Replacements in a minibinder against Azospirillum argininosuccinate lyase

Target, argininosuccinate lyase from Azospirillum (possibly one domain of it): MRRFAFLAVFAALAGASVSAQAADTYKFNLHNKSSEYVINGFRTFEGGAWSKNWINFKLKPGESAEMDWGSDEGNCVVPFKVDWVGYESEKFSVDWCKVKNIYMKDQGFSFD

Starting binder, 66 residues: QVEFPESGEGNLTKEEDKLWVEVMIEYLMENRGATKDQINGFPMTDKIMAEIWQEFQEVAEERKRQ

Predicted complex (target, then binder):
Amino acid sequence: MRRFAFLAVFAALAGASVSAQAADTYKFNLHNKSSEYVINGFRTFEGGAWSKNWINFKLKPGESAEMDWGSDEGNCVVPFKVDWVGYESEKFSVDWCKVKNIYMKDQGFSFD
Amino acid sequence: QVEFPESGEGNLTKEEDKLWVEVMIEYLMENRGATKDQINGFPMTDKIMAEIWQEFQEVAEERKRQ
């Protein structure tokens, strides 16, 4: 599984960090637009399974992370799951091919 | 009760995963009355995921017989 996320992308650089496939991967931004709730997980349902958690950090209200599918291939409509600290996870479907930004809110989400 | 594996240990091929998505969209539109726009943000509860998974397995099994 090559899905991962960063709170902020800082290339570790030295040339080798530039993959030869060079930025053909699909990326989007995850924004925590909730009033006070903390995100500590993001997963997609692919291949008959929920993915590993894409993030290894907590995303606090008002924070954002760049998310990277690690590929430019795949299905557009994919279920995703968001884990909230202290609350039940939320699961939705969305057409990721239309998503550059996803804004998680106290209720549901929006995207553009 | 259907339990889905975690940690990316799913066993679907690319073709099966594509079929899963096709079955999911049809289920949401035909069985749950979603429009194409309503697919974006549709709550994928455990019950709904399990029902789609059941339908997908029946369709996938039928295709293996062909």
């Amino acid at each position: 599984m090559r899905r991962f996320a960063f709170l902020a992308v800082f290339a570790a650089l030295a040339g080798a960090s530039v993959s030869a496939q060079a930025a053909d991967t699909y990326k989007f931004n995850l924004h925590n637009k909730s009033s006070e709730y903390v995100i500590n997980g993001f997963r997609t349902f692919e291949g008959g399974a929920w993915s590993k958690n894409w993030i290894n950090f907590k995303l606090k209200p008002g924070e954002s992370a760049e998310m990277d599918w690690g590929s430019d291939e795949g299905n557009c409509v994919v279920p995703f799951k968001v884990d909230w600290v202290g609350y039940e996870s939320e699961k939705f479907s969305v057409d990721w091919c239309k998503v550059k930004n996803i804004y998680m809110k106290d209720q549901g989400f929006s995207f553009d | 009760q259907v339990e889905f594996p975690e940690s990316g240990e799913g066993n679907l091929t690319k073709e099966e995963d594509k079929l899963w998505v096709e079955v999911m969209i049809e289920y949401l539109m035909e069985n749950r009355g979603a429009t194409k726009d309503q697919i974006n943000g549709f709550p994928m509860t455990d019950k709904i995921m399990a029902e789609i998974w059941q339908e997908f397995q029946e369709v996938a099994e039928e295709r293996k017989r062909q």

The site is a set of target strands bearing F45, V77, P79 and K91 to D95, together with the loop around G47 and W50. The binder's N-terminal loop makes backbone hydrogen bonds to that loop. Its two helices cover the target's F45, V77 and P79, and their connecting loop pairs with the strand carrying S93.

All structures and changes in binding described here are predictions, not measurements. Each mutant is built from and compared with the reference, the best design so far, initially the starting binder.

Q54→R, in the binder's second helix, is predicted to be neutral. Neither side chain holds a contact with the target, so the added charge has no evident partner there. The reference stays.

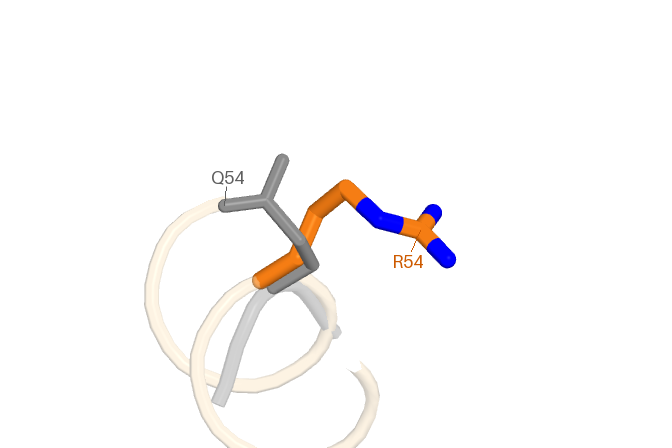
Q54→R, with the old side chain gray and the new one orange; target residues, blue in close-ups, are too distant to appear here. These views use one predicted model apiece and draw its polar contacts as dashes; the text counts only contacts that most of the models share.

M44→L, in the connecting loop, gives a predicted loss. Like methionine, leucine rests against target P79, K91, F92 and S93 and bonds to the K91 backbone. Binder P43 gains contact with target F92, while binder M49 leaves P79. A branched side chain may fit less comfortably than flexible methionine.

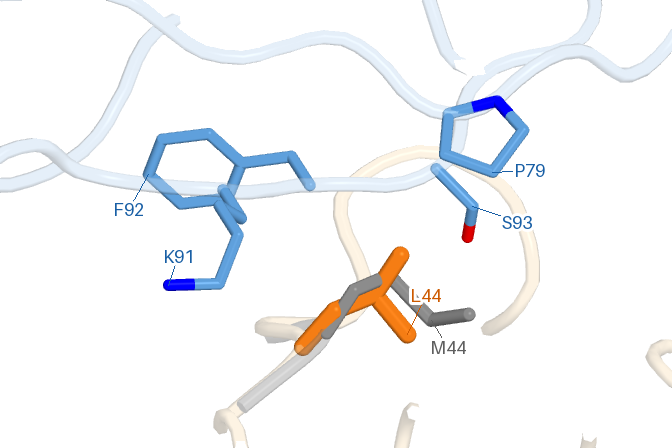
M44→L with target P79, K91, F92 and S93.

L12→Q, in the N-terminal loop, is predicted to be deleterious. Glutamine still lies against target G47 and G48, but trades the backbone pairing with G47 for a hydrogen bond to the G48 backbone. The binder's N-terminus also rearranges: F4 and P5 leave target F45, A49 and W50, while Q1 and V2 reach target D68 and W54.

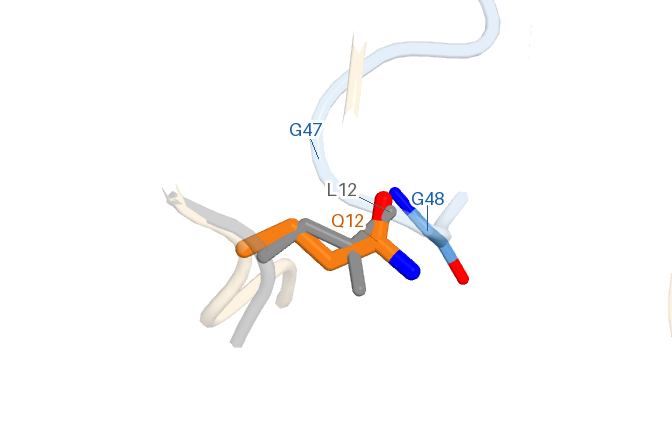
L12→Q beside target G47 and G48.

M44→Q brings a large predicted loss. Glutamine keeps methionine's partners and backbone bond, so chemistry is the likelier cause: an amide is probably costly to bury against target P79 and F92.

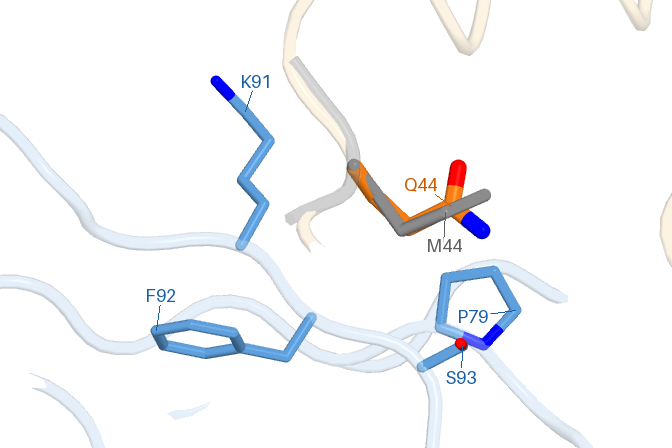
M44→Q with target P79, K91, F92 and S93.

W20→Y in the first helix and P43→W in the connecting loop are together predicted to be strongly deleterious. Tyrosine retains the contact with target F45. Where proline only grazes target K91 and F92, tryptophan spreads over E90, F92, Q107 and G108, and the binder's N-terminus moves again. Losing either the larger ring at 20 or proline's rigidity could be responsible.

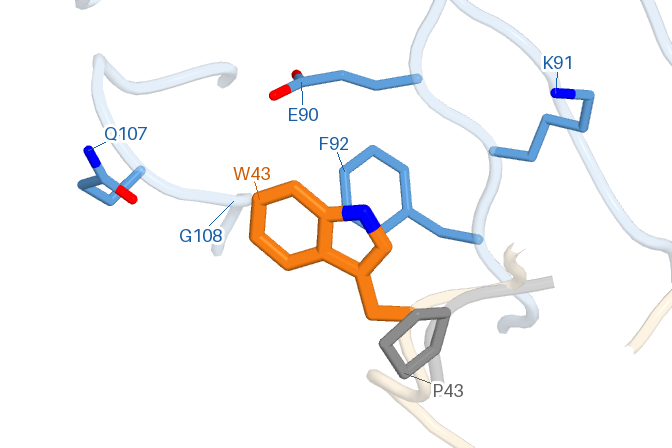
P43→W among target E90, K91, F92, Q107 and G108.

Pairing V21→L in the first helix with F42→I in the connecting loop gives a large predicted loss. Leucine reaches target V77 as well as N75, and isoleucine preserves the backbone bond to target S93. Binder I39 replaces I25 against V77, and binder D17 now bonds to N75 through its backbone. Crowding is possible, but the replacements cannot be judged separately.

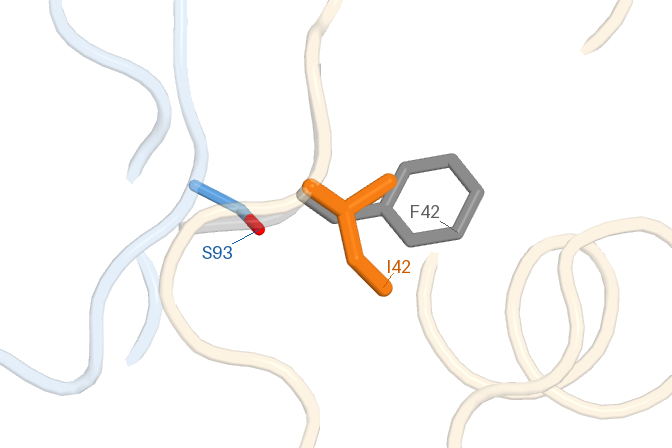
F42→I beside target S93.

F42→S alone is predicted to be strongly deleterious. The backbone bond to target S93 survives, so the contacts offer no explanation. The phenyl ring may support the binder's own fold.

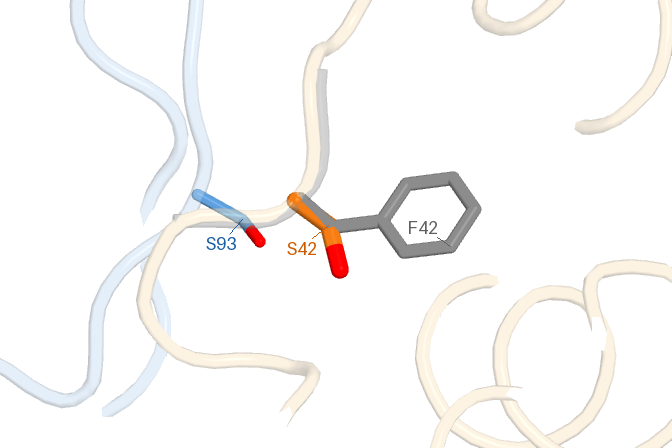
F42→S beside target S93.

For L28→R, in the first helix, the predicted loss is large. Both residues merely brush target S93. The cost may lie within the binder, where a charge could disturb hydrophobic packing.

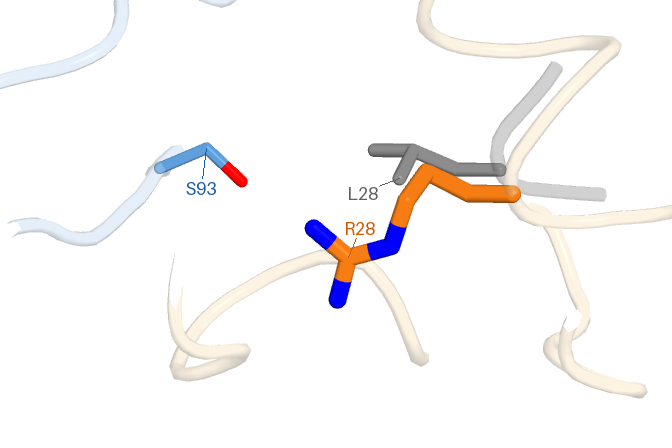
L28→R near target S93.

L12→M is predicted to be neutral and is not kept. Methionine stays against target G47 and G48 without the G47 backbone bond, and the N-terminus moves as it does with glutamine. Those shared changes therefore seem insufficient to explain the glutamine result, leaving polarity as a plausible cause.

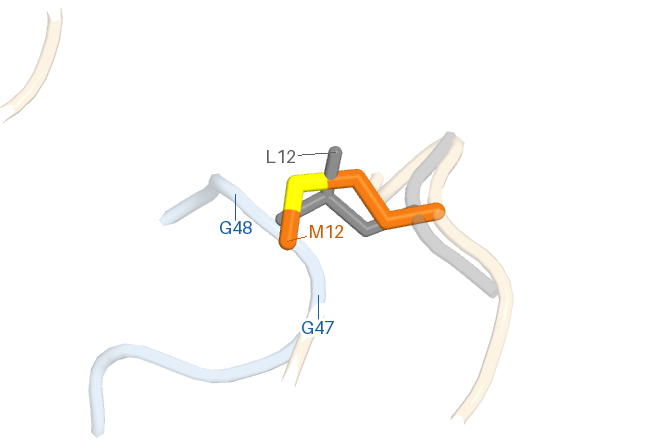
L12→M beside target G47 and G48.

L12→T with N40→T, in the connecting loop, leaves predicted binding about unchanged. T12 touches target G47 and bonds to its backbone but loses G48, and the N-terminus rearranges. T40, small and polar like asparagine, preserves the contacts with target V94 and F111 and the hydrogen bond to the D95 backbone. Neither replacement is carried forward.

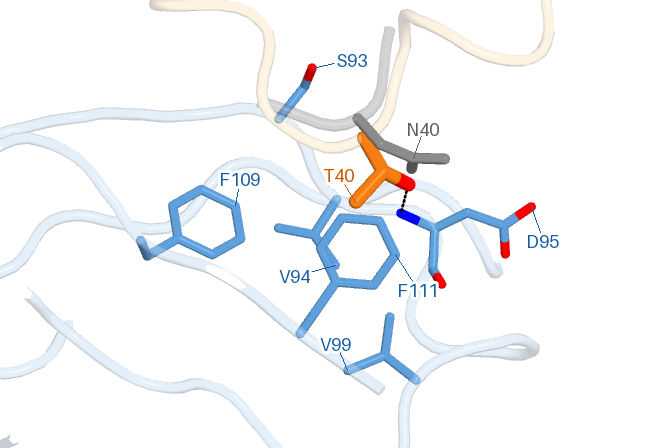
N40→T with target S93, V94, D95, V99, F109 and F111.

D17→Q, in the first helix, produces a predicted loss. Aspartate hydrogen-bonds to target N75 and the G47 backbone. Glutamine keeps the G47 bond but gives up N75 and leans against target E46, suggesting that the longer side chain fits this space less well.

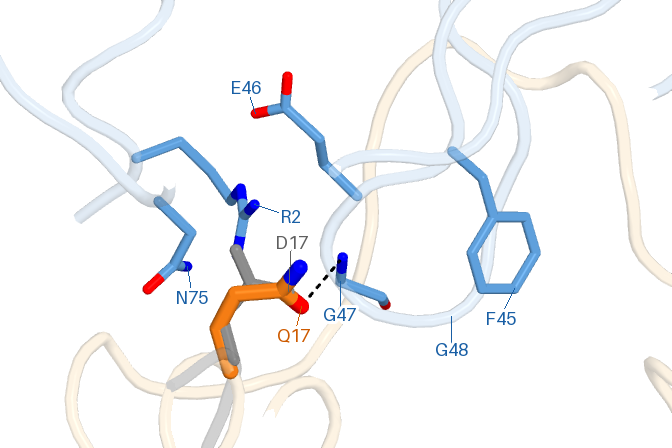
D17→Q with target residues including E46, G47 and N75.

M24→F and M49→I, in the first and second helices respectively, are jointly predicted to be strongly deleterious. In the reference, M24 covers target V77 and P79, and M49 covers F45, W50 and P79. The mutant cannot be placed reliably, so its contacts are unknown. Stiffer side chains may be hard to accommodate on this hydrophobic patch.

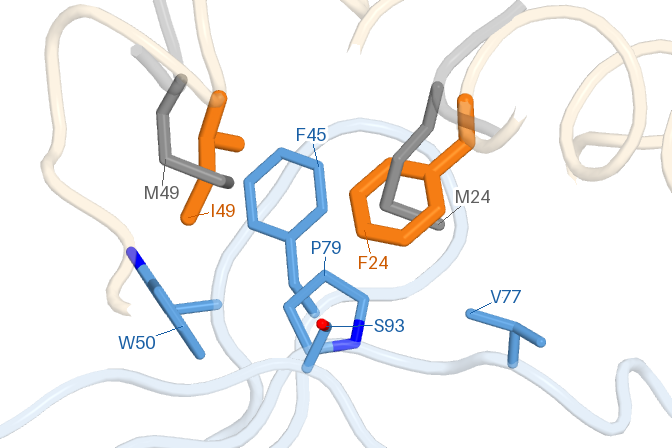
M49→I and M24→F with target F45, W50, V77, P79 and S93.

A large predicted loss follows from V21→L with M49→V. Leucine again adds target V77, while the shorter valine keeps target F45 but loses W50 and P79. The binder shifts and its N-terminus rearranges. Lost reach at 49 is a plausible cause, though V21→L may contribute.

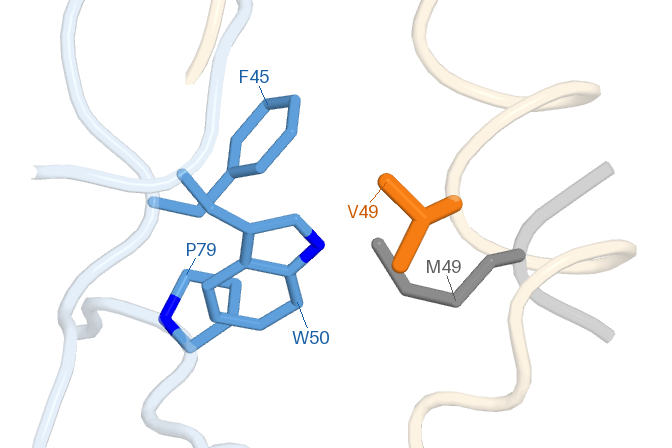
M49→V with target F45, W50 and P79.

S7→E, in the N-terminal loop, together with D17→A is predicted to be neutral, and the reference stands. E7 loses the backbone bond to target W50 and only skims K52, as the N-terminus moves. A17 gives up the bonds to target G47 and N75. Unless E7 compensates, those bonds are dispensable, which points to glutamine's bulk as the earlier problem at 17.

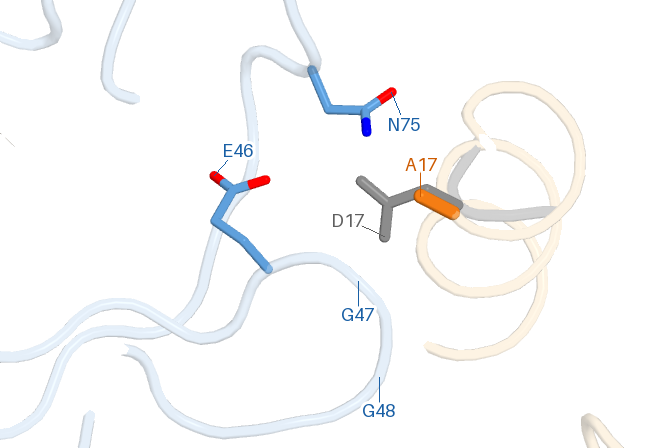
D17→A with target E46, G47, G48 and N75.

N11→D, in the N-terminal loop, makes no appreciable predicted difference and is set aside. The bond to target G47 runs between backbones, and aspartate makes it too.

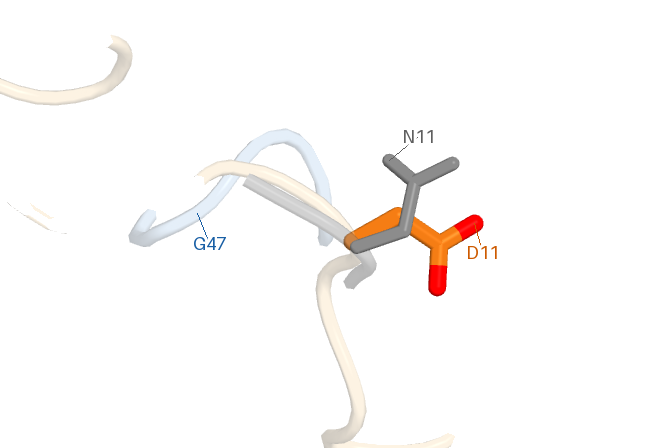
N11→D beside target G47.

L12→S is predicted to be strongly deleterious. Serine touches target G47 but loses both the backbone bond and the G48 contact, and the binder shifts, N-terminus included. Across the variants at 12, some nonpolar bulk seems to matter: leucine, methionine and threonine (tried only with N40→T) are tolerated, while glutamine and serine are not.

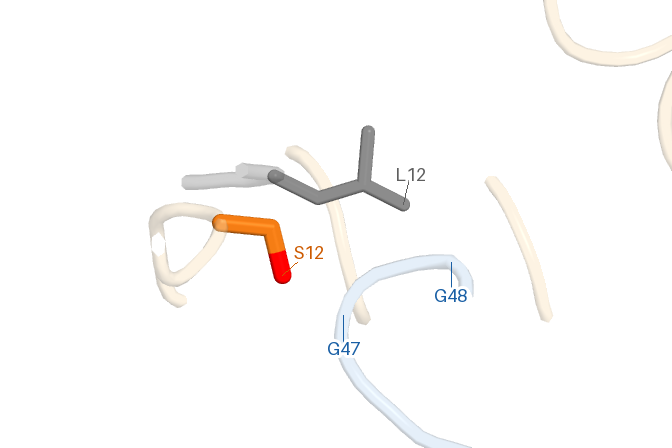
L12→S beside target G47 and G48.

G8→M, in the N-terminal loop, is predicted to be neutral and is not retained. Glycine's backbone bond to target W50 disappears, and methionine finds no lasting partner. Binder F4 and P5 lose their contacts while V2 settles against target W54, I55 and F57, perhaps balancing the cost.

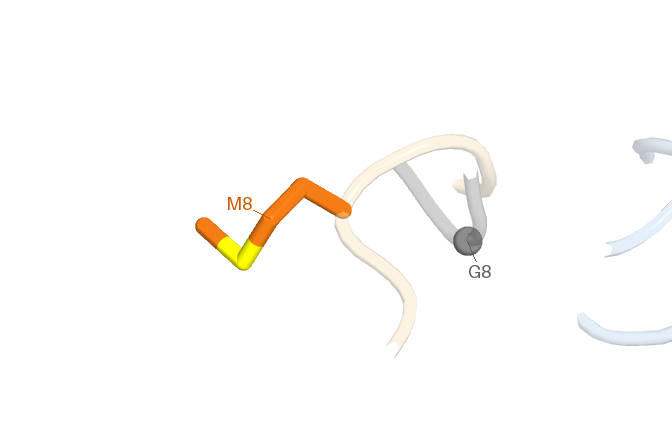
G8→M, with the old binder laid onto the new pose and no target residue near enough to draw.

F4→Y, near the N-terminus, gives a predicted gain and becomes the reference. Phenylalanine lies against target F45, whereas tyrosine sits among E46, S51, W54 and W69 and pairs its backbone with D68. Binder Q1 reaches target E66, V2 meets W54 and I55, and P5 leaves A49 and W50. Similar V2 contacts occur in neutral and deleterious mutants, so the gain more likely comes from anchoring residue 4 beside the target's tryptophans.

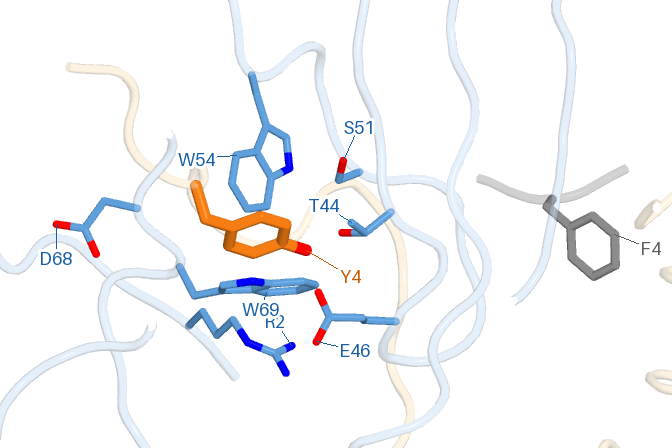
F4→Y, with the old binder laid onto the new pose, among target residues including E46, S51, W54, D68 and W69.

E3→F with Y4→F is predicted to be beneficial, and both are kept. Glutamate at 3 places a negative charge near target D68; phenylalanine keeps that contact, presumably without the repulsion. The restored F4 loses target S51 but stays against E46, W54 and W69, still bonded to the D68 backbone, so this position appears not to require the hydroxyl. Binder M49 loses contact with target P79.

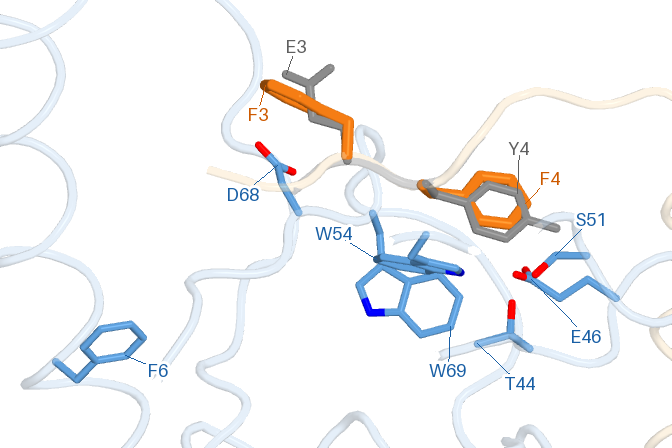
Y4→F and E3→F with target residues including E46, S51, W54, D68 and W69.

This mutant is the best design overall: QVFFPESGEGNLTKEEDKLWVEVMIEYLMENRGATKDQINGFPMTDKIMAEIWQEFQEVAEERKRQ

Its interface is confidently modelled, and it shows a predicted gain over the starting binder. Because position 4 has reverted, that comparison isolates E3→F.

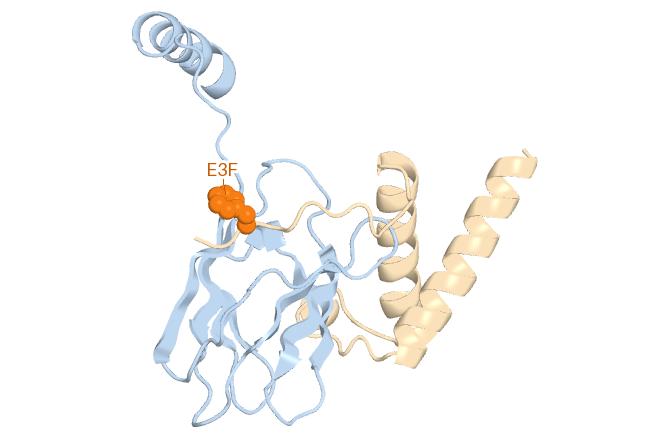
The final complex, with the target pale blue, the binder pale orange and the side chain changed by E3→F as orange spheres.

The predictions favor a binder whose N-terminus pairs with the target strand at E66 and D68. That arrangement has V2 against target W54, I55 and F57, phenylalanine in preference to an acid at 3, and an aromatic ring at 4 beside target W54 and W69. At the center, they favor methionine at 44 over leucine and especially glutamine. Keeping binder W20, V21, M24, P43 and M49 also looks safer, though that evidence comes from paired replacements. The connecting loop's backbone bonds to target K91 and S93 persist in the best design, as does the salt bridge from binder D46 to K91.

The predictions also favor some nonpolar bulk at binder position 12, against target G47 and G48, and keeping L28 and F42 even though their side chains contribute little direct contact. They weigh against glutamine or serine at 12, glutamine at 17, arginine at 28 and serine at 42, while positions 7, 8, 11, 40 and 54 tolerate the replacements tried.